A binder for the 2-iminobutanoate/2-iminopropanoate deaminase of Halobacteria faces a chemically mixed surface, where aromatic and aliphatic side chains lie among carboxylates and polar backbone groups. The problem is to cover the nonpolar parts without stripping water from polar groups that then find no partner.

The target sequence is: MTGRDTPTDRETEISVDGTLSEESRRQRDGGDNIGAFGMRTGESDLVFFQGILPEINGDVKGSAPIDEQIEMCLDRLELMLENCNASLDSVMKVEIQLADTDRAEAVDRAYESRFDDVAFPPRTVVGVCSLPGGADVQLDVIAAEE

The starting design, a 90-residue minibinder, is: GITILDKNVIIRPQEVEGQPALRMHASVPEEEQELLLKAITKIDITVVYNTFKSLGIEEVSVRLTYDEKTDILVLRFRDNDGKPREIVHR

Computed backbone of the complex, before any changes:
Amino acid sequence: MTGRDTPTDRETEISVDGTLSEESRRQRDGGDNIGAFGMRTGESDLVFFQGILPEINGDVKGSAPIDEQIEMCLDRLELMLENCNASLDSVMKVEIQLADTDRAEAVDRAYESRFDDVAFPPRTVVGVCSLPGGADVQLDVIAAEE
Amino acid sequence: GITILDKNVIIRPQEVEGQPALRMHASVPEEEQELLLKAITKIDITVVYNTFKSLGIEEVSVRLTYDEKTDILVLRFRDNDGKPREIVHR
């Protein structure tokens, strides 16, 4: 009776503290609870993306430096969010998948720079065996529609 | 807090900029927000998207049950012919 299309279990999960800092979250909770989590009590429309690769015109740029790859992923994310009437402000969770977890610092810097002007969503960093097109980084995202 | 989520949601498969995506409409009481987020994180979008597309589903009511203690997520729905279907994430 199990579903034959049962999803493949994720290989491993390496959790970077999803709160980023309790002090930061507490300070924003008093003034921006709605924006911090991106969801209100009541009715919500959500959008989920998985497998956001560092692509330009459909080509995965796995030979590019990691910092350029993550910027391509984030550029695609912003465009996809805009097409769903969402924005970085309404992102609720990000999973960052790395083919080499030794590269987490470079990815963290780009990620934190892009979210500098908005509430930091919880994030998890996960090591994977390989990514399509030889990519070093891939994003999965949950966001709320406006 | 609660440890079991049992909700009826509406799910639509969607393609955005060439990327498979899912849209979900849900009623989310404050006490359920964290648990719903955990449940959604377990969803394998590719499996659900491909299943819905292969069944011709453009929008469907899904009973979503998630048990935090076992970490098992089950999506139950009826296809366009009324046949019950189930996707289990362990």

Every structure here, and every gain, loss or lack of change, is computed rather than measured. Each design is made from and compared with the working design, the best one so far.

The first design carries the swap E86K in binder strand 5, where the glutamate has no lasting contact with the target. It is computed to be strongly unfavorable. The model cannot place this binder reliably, so there are no contacts to explain the effect of the charge reversal.

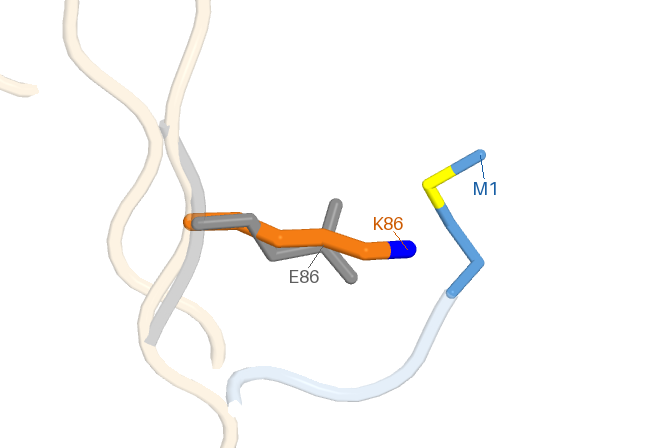
E86K is overlaid on the earlier pose near target M1, with the old side chain gray, the new one orange and the target blue. These views use one predicted model apiece and draw its polar contacts as dashes; the description keeps to bonds found in a majority of the models.

The next design pairs E86K with D44N, which neutralizes a loop aspartate that grazes target Q50. The pair is far less likely to bind, by the model, and no dependable complex emerges. Since E86K alone does the same, little can be said about D44N.

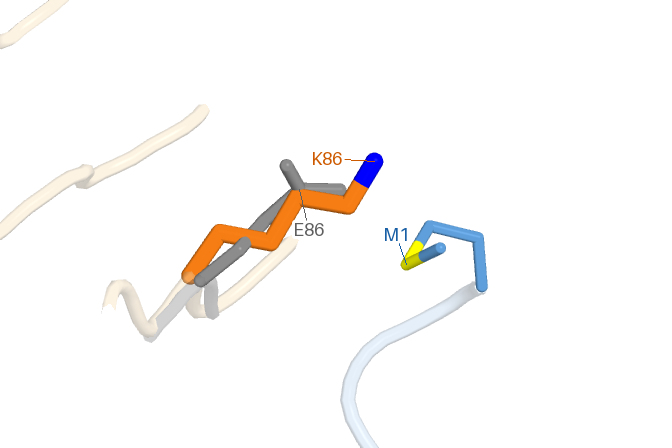
E86K is overlaid on the earlier pose, with target M1 drawn.

D44L puts a hydrocarbon side chain in place of that aspartate beside target Q50, while I87L changes a strand 5 residue with no regular target partner. This design is predicted to bind much more weakly. Its placement is uncertain, and the cost cannot be assigned to either swap.

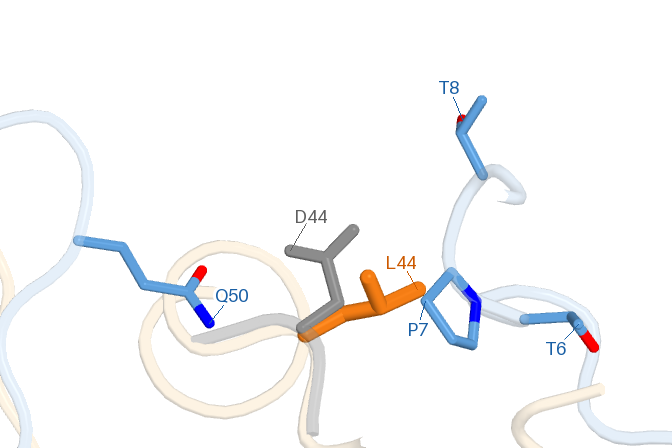
D44L is overlaid on the earlier pose among target T6, P7, T8 and Q50.

M24R comes with E86I, another swap of the unengaged glutamate. Binder M24, in strand 2, pairs its backbone with target L46 and rests against target F48. The combination is computed to be very unfavorable and has no well-defined binding position. A charge may suit that nonpolar patch poorly, but position 86 could also be responsible.

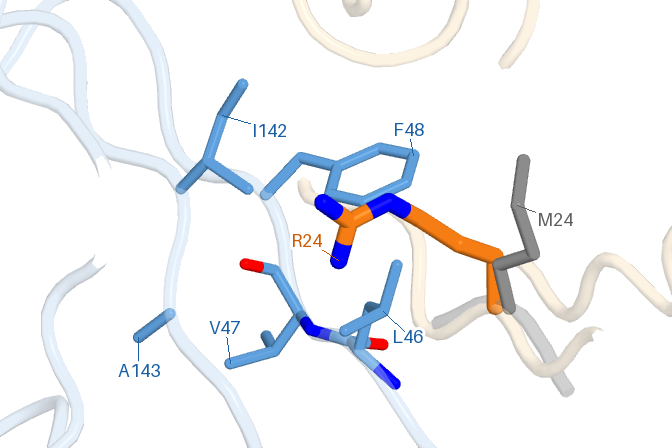
M24R is overlaid on the earlier pose near target L46, V47, F48 and I142.

E17G removes a loop side chain that lies against target helix residues L79, M80 and N83 and hydrogen bonds to N83. Predicted binding is weaker. The glycine only brushes target R76 and M80, the binder shifts, and binder Q33 loses its hydrogen bond to the backbone of target M39. Lost packing and a more flexible loop are both plausible causes.

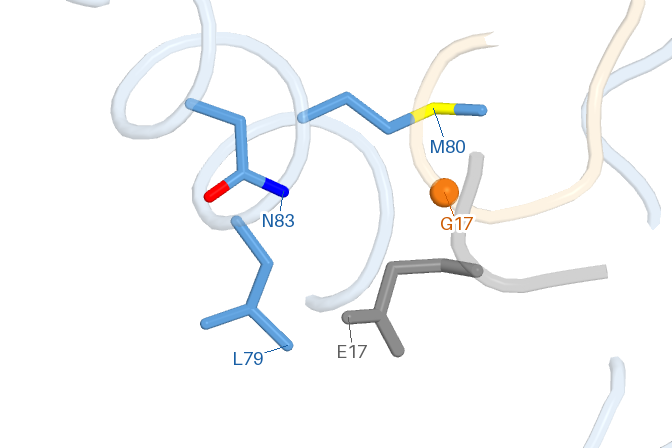
E17G is shown with target L79, M80 and N83.

E34W introduces a large aromatic ring in binder helix 1, where the glutamate makes no persistent target contact. The swap is computed to be roughly neutral. The tryptophan finds no partner either, which may explain the tolerance, although the binder moves and its A26 and V28 lose backbone hydrogen bonds to target S44 and G42.

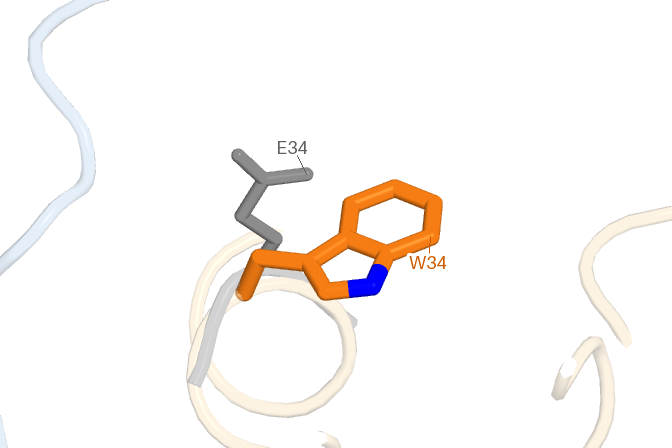
E34W is shown with the old binder overlaid on the new pose and no target residue close enough to draw.

In the same helix, Q33Y replaces the glutamine that hydrogen bonds to the backbone of target M39. By the model, this design is less likely to bind. The tyrosine meets target F37 and G38 and bonds to the G38 backbone, and binder R12 gains a salt bridge with target D45. However, the binder shifts, and its H25, A26 and V28 lose hydrogen bonds to target E43, S44 and G42. The gains apparently do not repay the rearrangement.

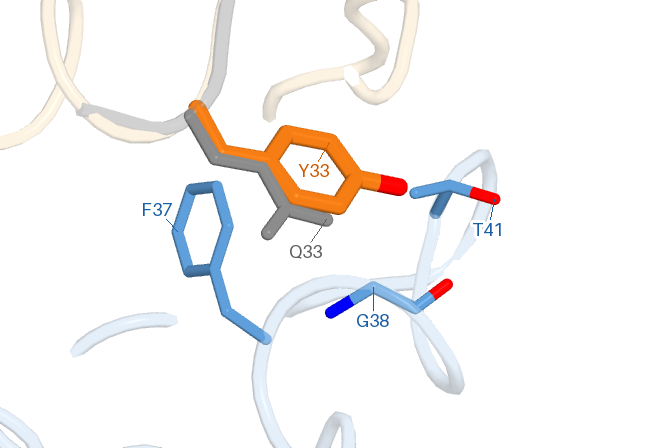
Q33Y is shown in the new pose with target F37, G38 and T41.

M24K and D44L together change the methionine against target F48 and the aspartate near target Q50. Much weaker binding is predicted, with no trustworthy arrangement of the two chains. Lysine, like arginine, would bring charge to a nonpolar patch, but neither swap is tested alone.

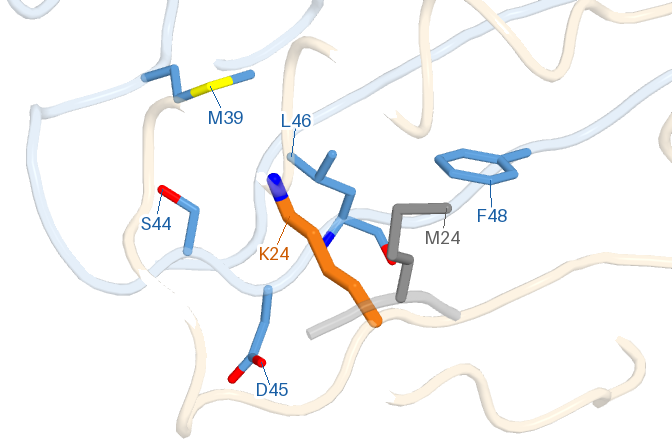
M24K is overlaid on the earlier pose near target M39, D45, L46 and F48.

I45Y enlarges a helix 2 residue that sits against target F48, F49 and Q50 and hydrogen bonds to Q50 through its backbone. The swap is computed to be highly unfavorable. The tyrosine touches target F48, Q50 and I142, but the binder is displaced. Its positions 43 and 45 lose their backbone bonds to Q50, and hydrogen bonds to target M39 and G42 also disappear. The ring is probably too bulky here.

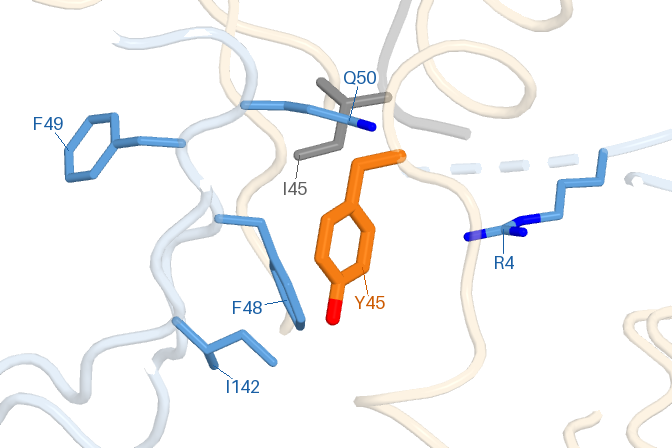
I45Y is shown with target F48, F49, Q50 and I142.

I45V shortens the same isoleucine beside target F48, F49 and Q50, and E86K reverses the charge of the free glutamate in strand 5. This design is predicted to bind more tightly, and both swaps enter the working design. Binder V45 gives up F49 but keeps F48 and the bond to Q50. Binder K86 forms salt bridges with target E11 and E13 and pairs its backbone with target T12 and I14. Binder R76 and R23 gain salt bridges with target E11 and D45, while binder Q33 loses its bond to target M39.

Lysine suits this acidic target strand, yet E86K alone is computed to be strongly unfavorable. The smaller valine may let strand 5 settle against the target, but without I45V alone the contributions cannot be separated.

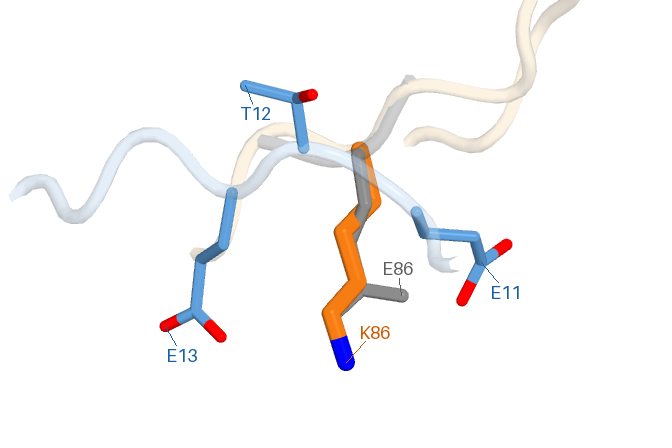
E86K is shown in the new pose with target E11, T12 and E13.

V45S puts a small polar residue in place of the valine against target F48 and Q50, and R76E reverses the strand 4 charge that pairs with target E11. The model makes this design less likely to bind. The serine retains only F48, binder E76 has no stable partner, and binder P84 loses its backbone bond to target T12. Reduced nonpolar packing, charge repulsion or both may be responsible.

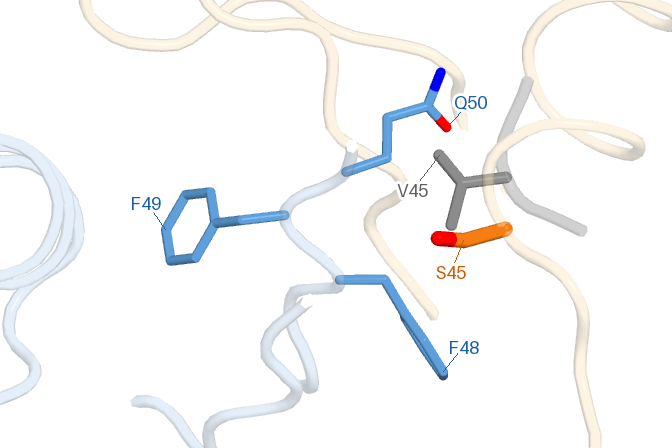
V45S is shown with target F48, F49 and Q50.

L37E puts a carboxylate in binder helix 1, where the leucine now makes only light contact with target M92 and K93. The design is predicted to bind far more weakly and cannot be positioned with confidence. Such light contacts do not explain so large a loss, though the helix may need a nonpolar face.

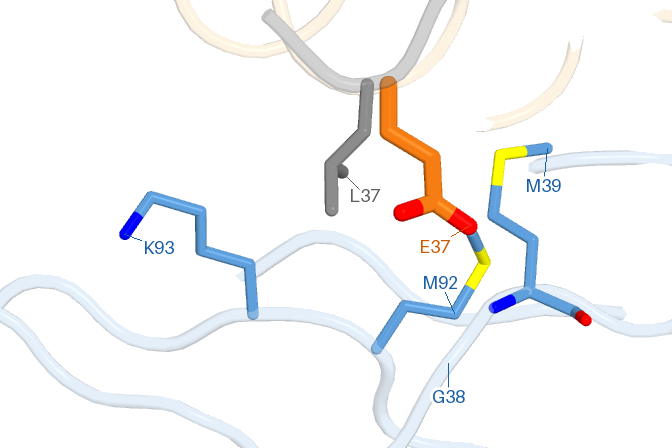
L37E is overlaid on the earlier pose near target G38, M39, M92 and K93.

K83L and V88M both alter binder strand 5. The lysine hydrogen bonds to target T12, while the valine lies against target E13 and pairs its backbone with target I14 and V16. Together they are computed to be strongly unfavorable, leaving no reliable complex. Leucine cannot form a side-chain hydrogen bond and methionine favors strands less than valine does, so either could contribute.

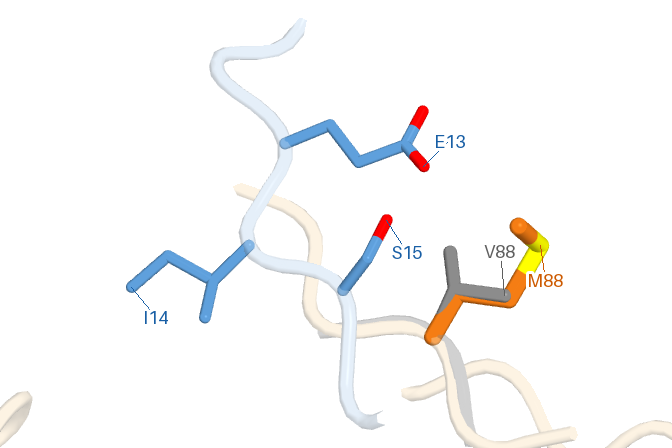
V88M is overlaid on the earlier pose beside target E13, I14 and S15.

Q14I replaces a glutamine in binder strand 1 that just reaches target C84. The design is more likely to bind, by the model, and becomes the working design. The isoleucine touches C84 just as lightly, so contacts do not explain the gain. Its β-branched side chain may stabilize the binder's own strand.

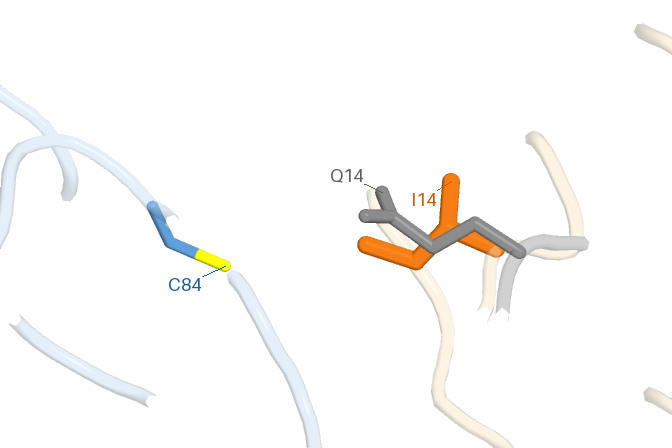
Q14I is shown with target C84.

M24V shortens the strand 2 methionine, which now rests against both target L46 and F48. The swap is computed to be unfavorable. Valine keeps the backbone pairing and the F48 contact but loses the packing against L46, and binder I43 loses its bond to target Q50. Nonpolar character alone seems insufficient without methionine's reach.

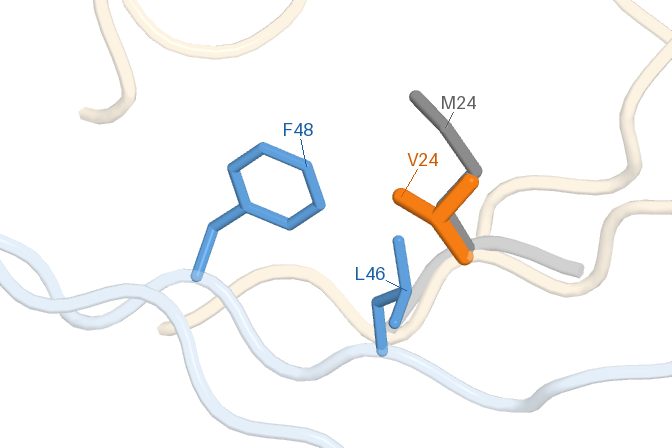
M24V is shown with target L46 and F48.

Q33R changes the helix 1 glutamine, which in the working design leans on target F37. Predicted binding is about the same, and the swap is not kept. The arginine contacts target F37 and G38, and binder H25, A26 and V28 gain hydrogen bonds to target E43, S44 and G42. These extra contacts bring no clear computed benefit, perhaps because they replace similar bonds to water.

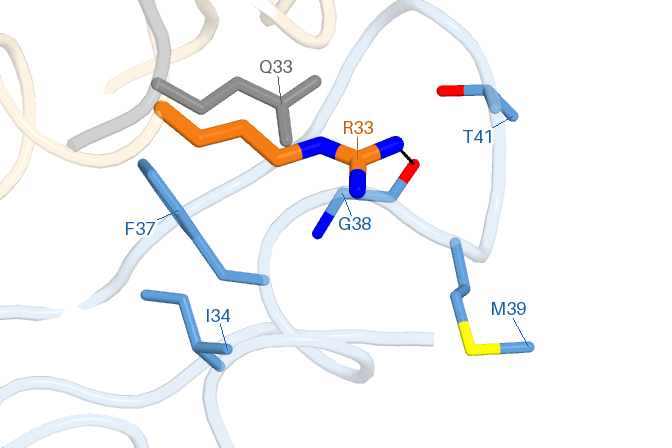
Q33R is shown with target I34, F37, G38, M39 and T41.

I14M puts a flexible, unbranched side chain in place of the binder isoleucine that skims target C84. It is computed to be about neutral, so isoleucine stays. The methionine lightly touches target V47 and C84, while binder A21 loses contact with target F49. This tolerance suggests that nonpolar character matters more here than branching.

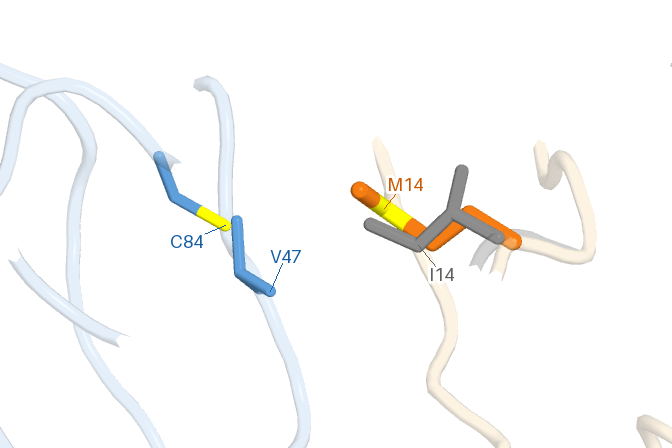
I14M is shown with target V47 and C84.

The best design overall carries Q14I, I45V and E86K. Its interface is modelled with confidence, and it is predicted to bind much more tightly than the starting design.

Its sequence is: GITILDKNVIIRPIEVEGQPALRMHASVPEEEQELLLKAITKIDVTVVYNTFKSLGIEEVSVRLTYDEKTDILVLRFRDNDGKPRKIVHR

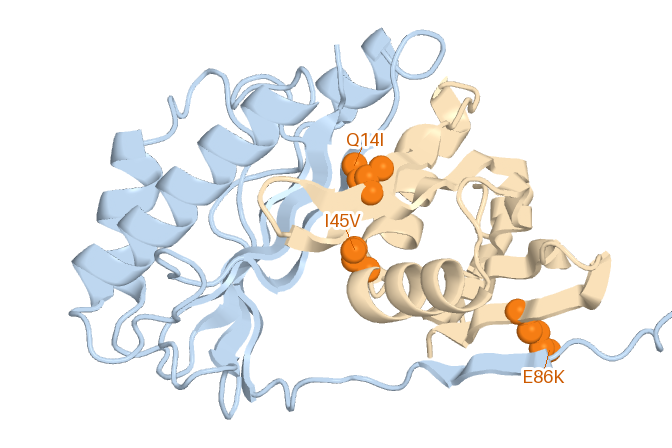
The final complex has the target in pale blue and the binder in pale orange, with side chains that differ from the start as orange spheres.

The predictions favor a binder that pairs with the target's backbone in two places: binder L22 and M24 along target F48 and L46, and binder P84, K86, V88 and R90 along target T12 to V16. Around target F48 they favor well-fitted nonpolar side chains, with a long methionine at binder position 24 and a compact valine at 45. Alongside that valine, binder R76, K86 and R90 supply positive charge opposite target E11 and E13. Binder V16, E17 and Q19 cover target M80, with E17 hydrogen bonding to target N83. Binder position 14 does best with a nonpolar residue, and 37 with its leucine.

On the binder, the predictions argue against tyrosine at 33 or 45, glycine at 17, valine at 24 and glutamate at 37. Charge at 24, serine at 45, glutamate at 76 and the swaps at 83 and 88 also look risky, though these are seen only in combinations.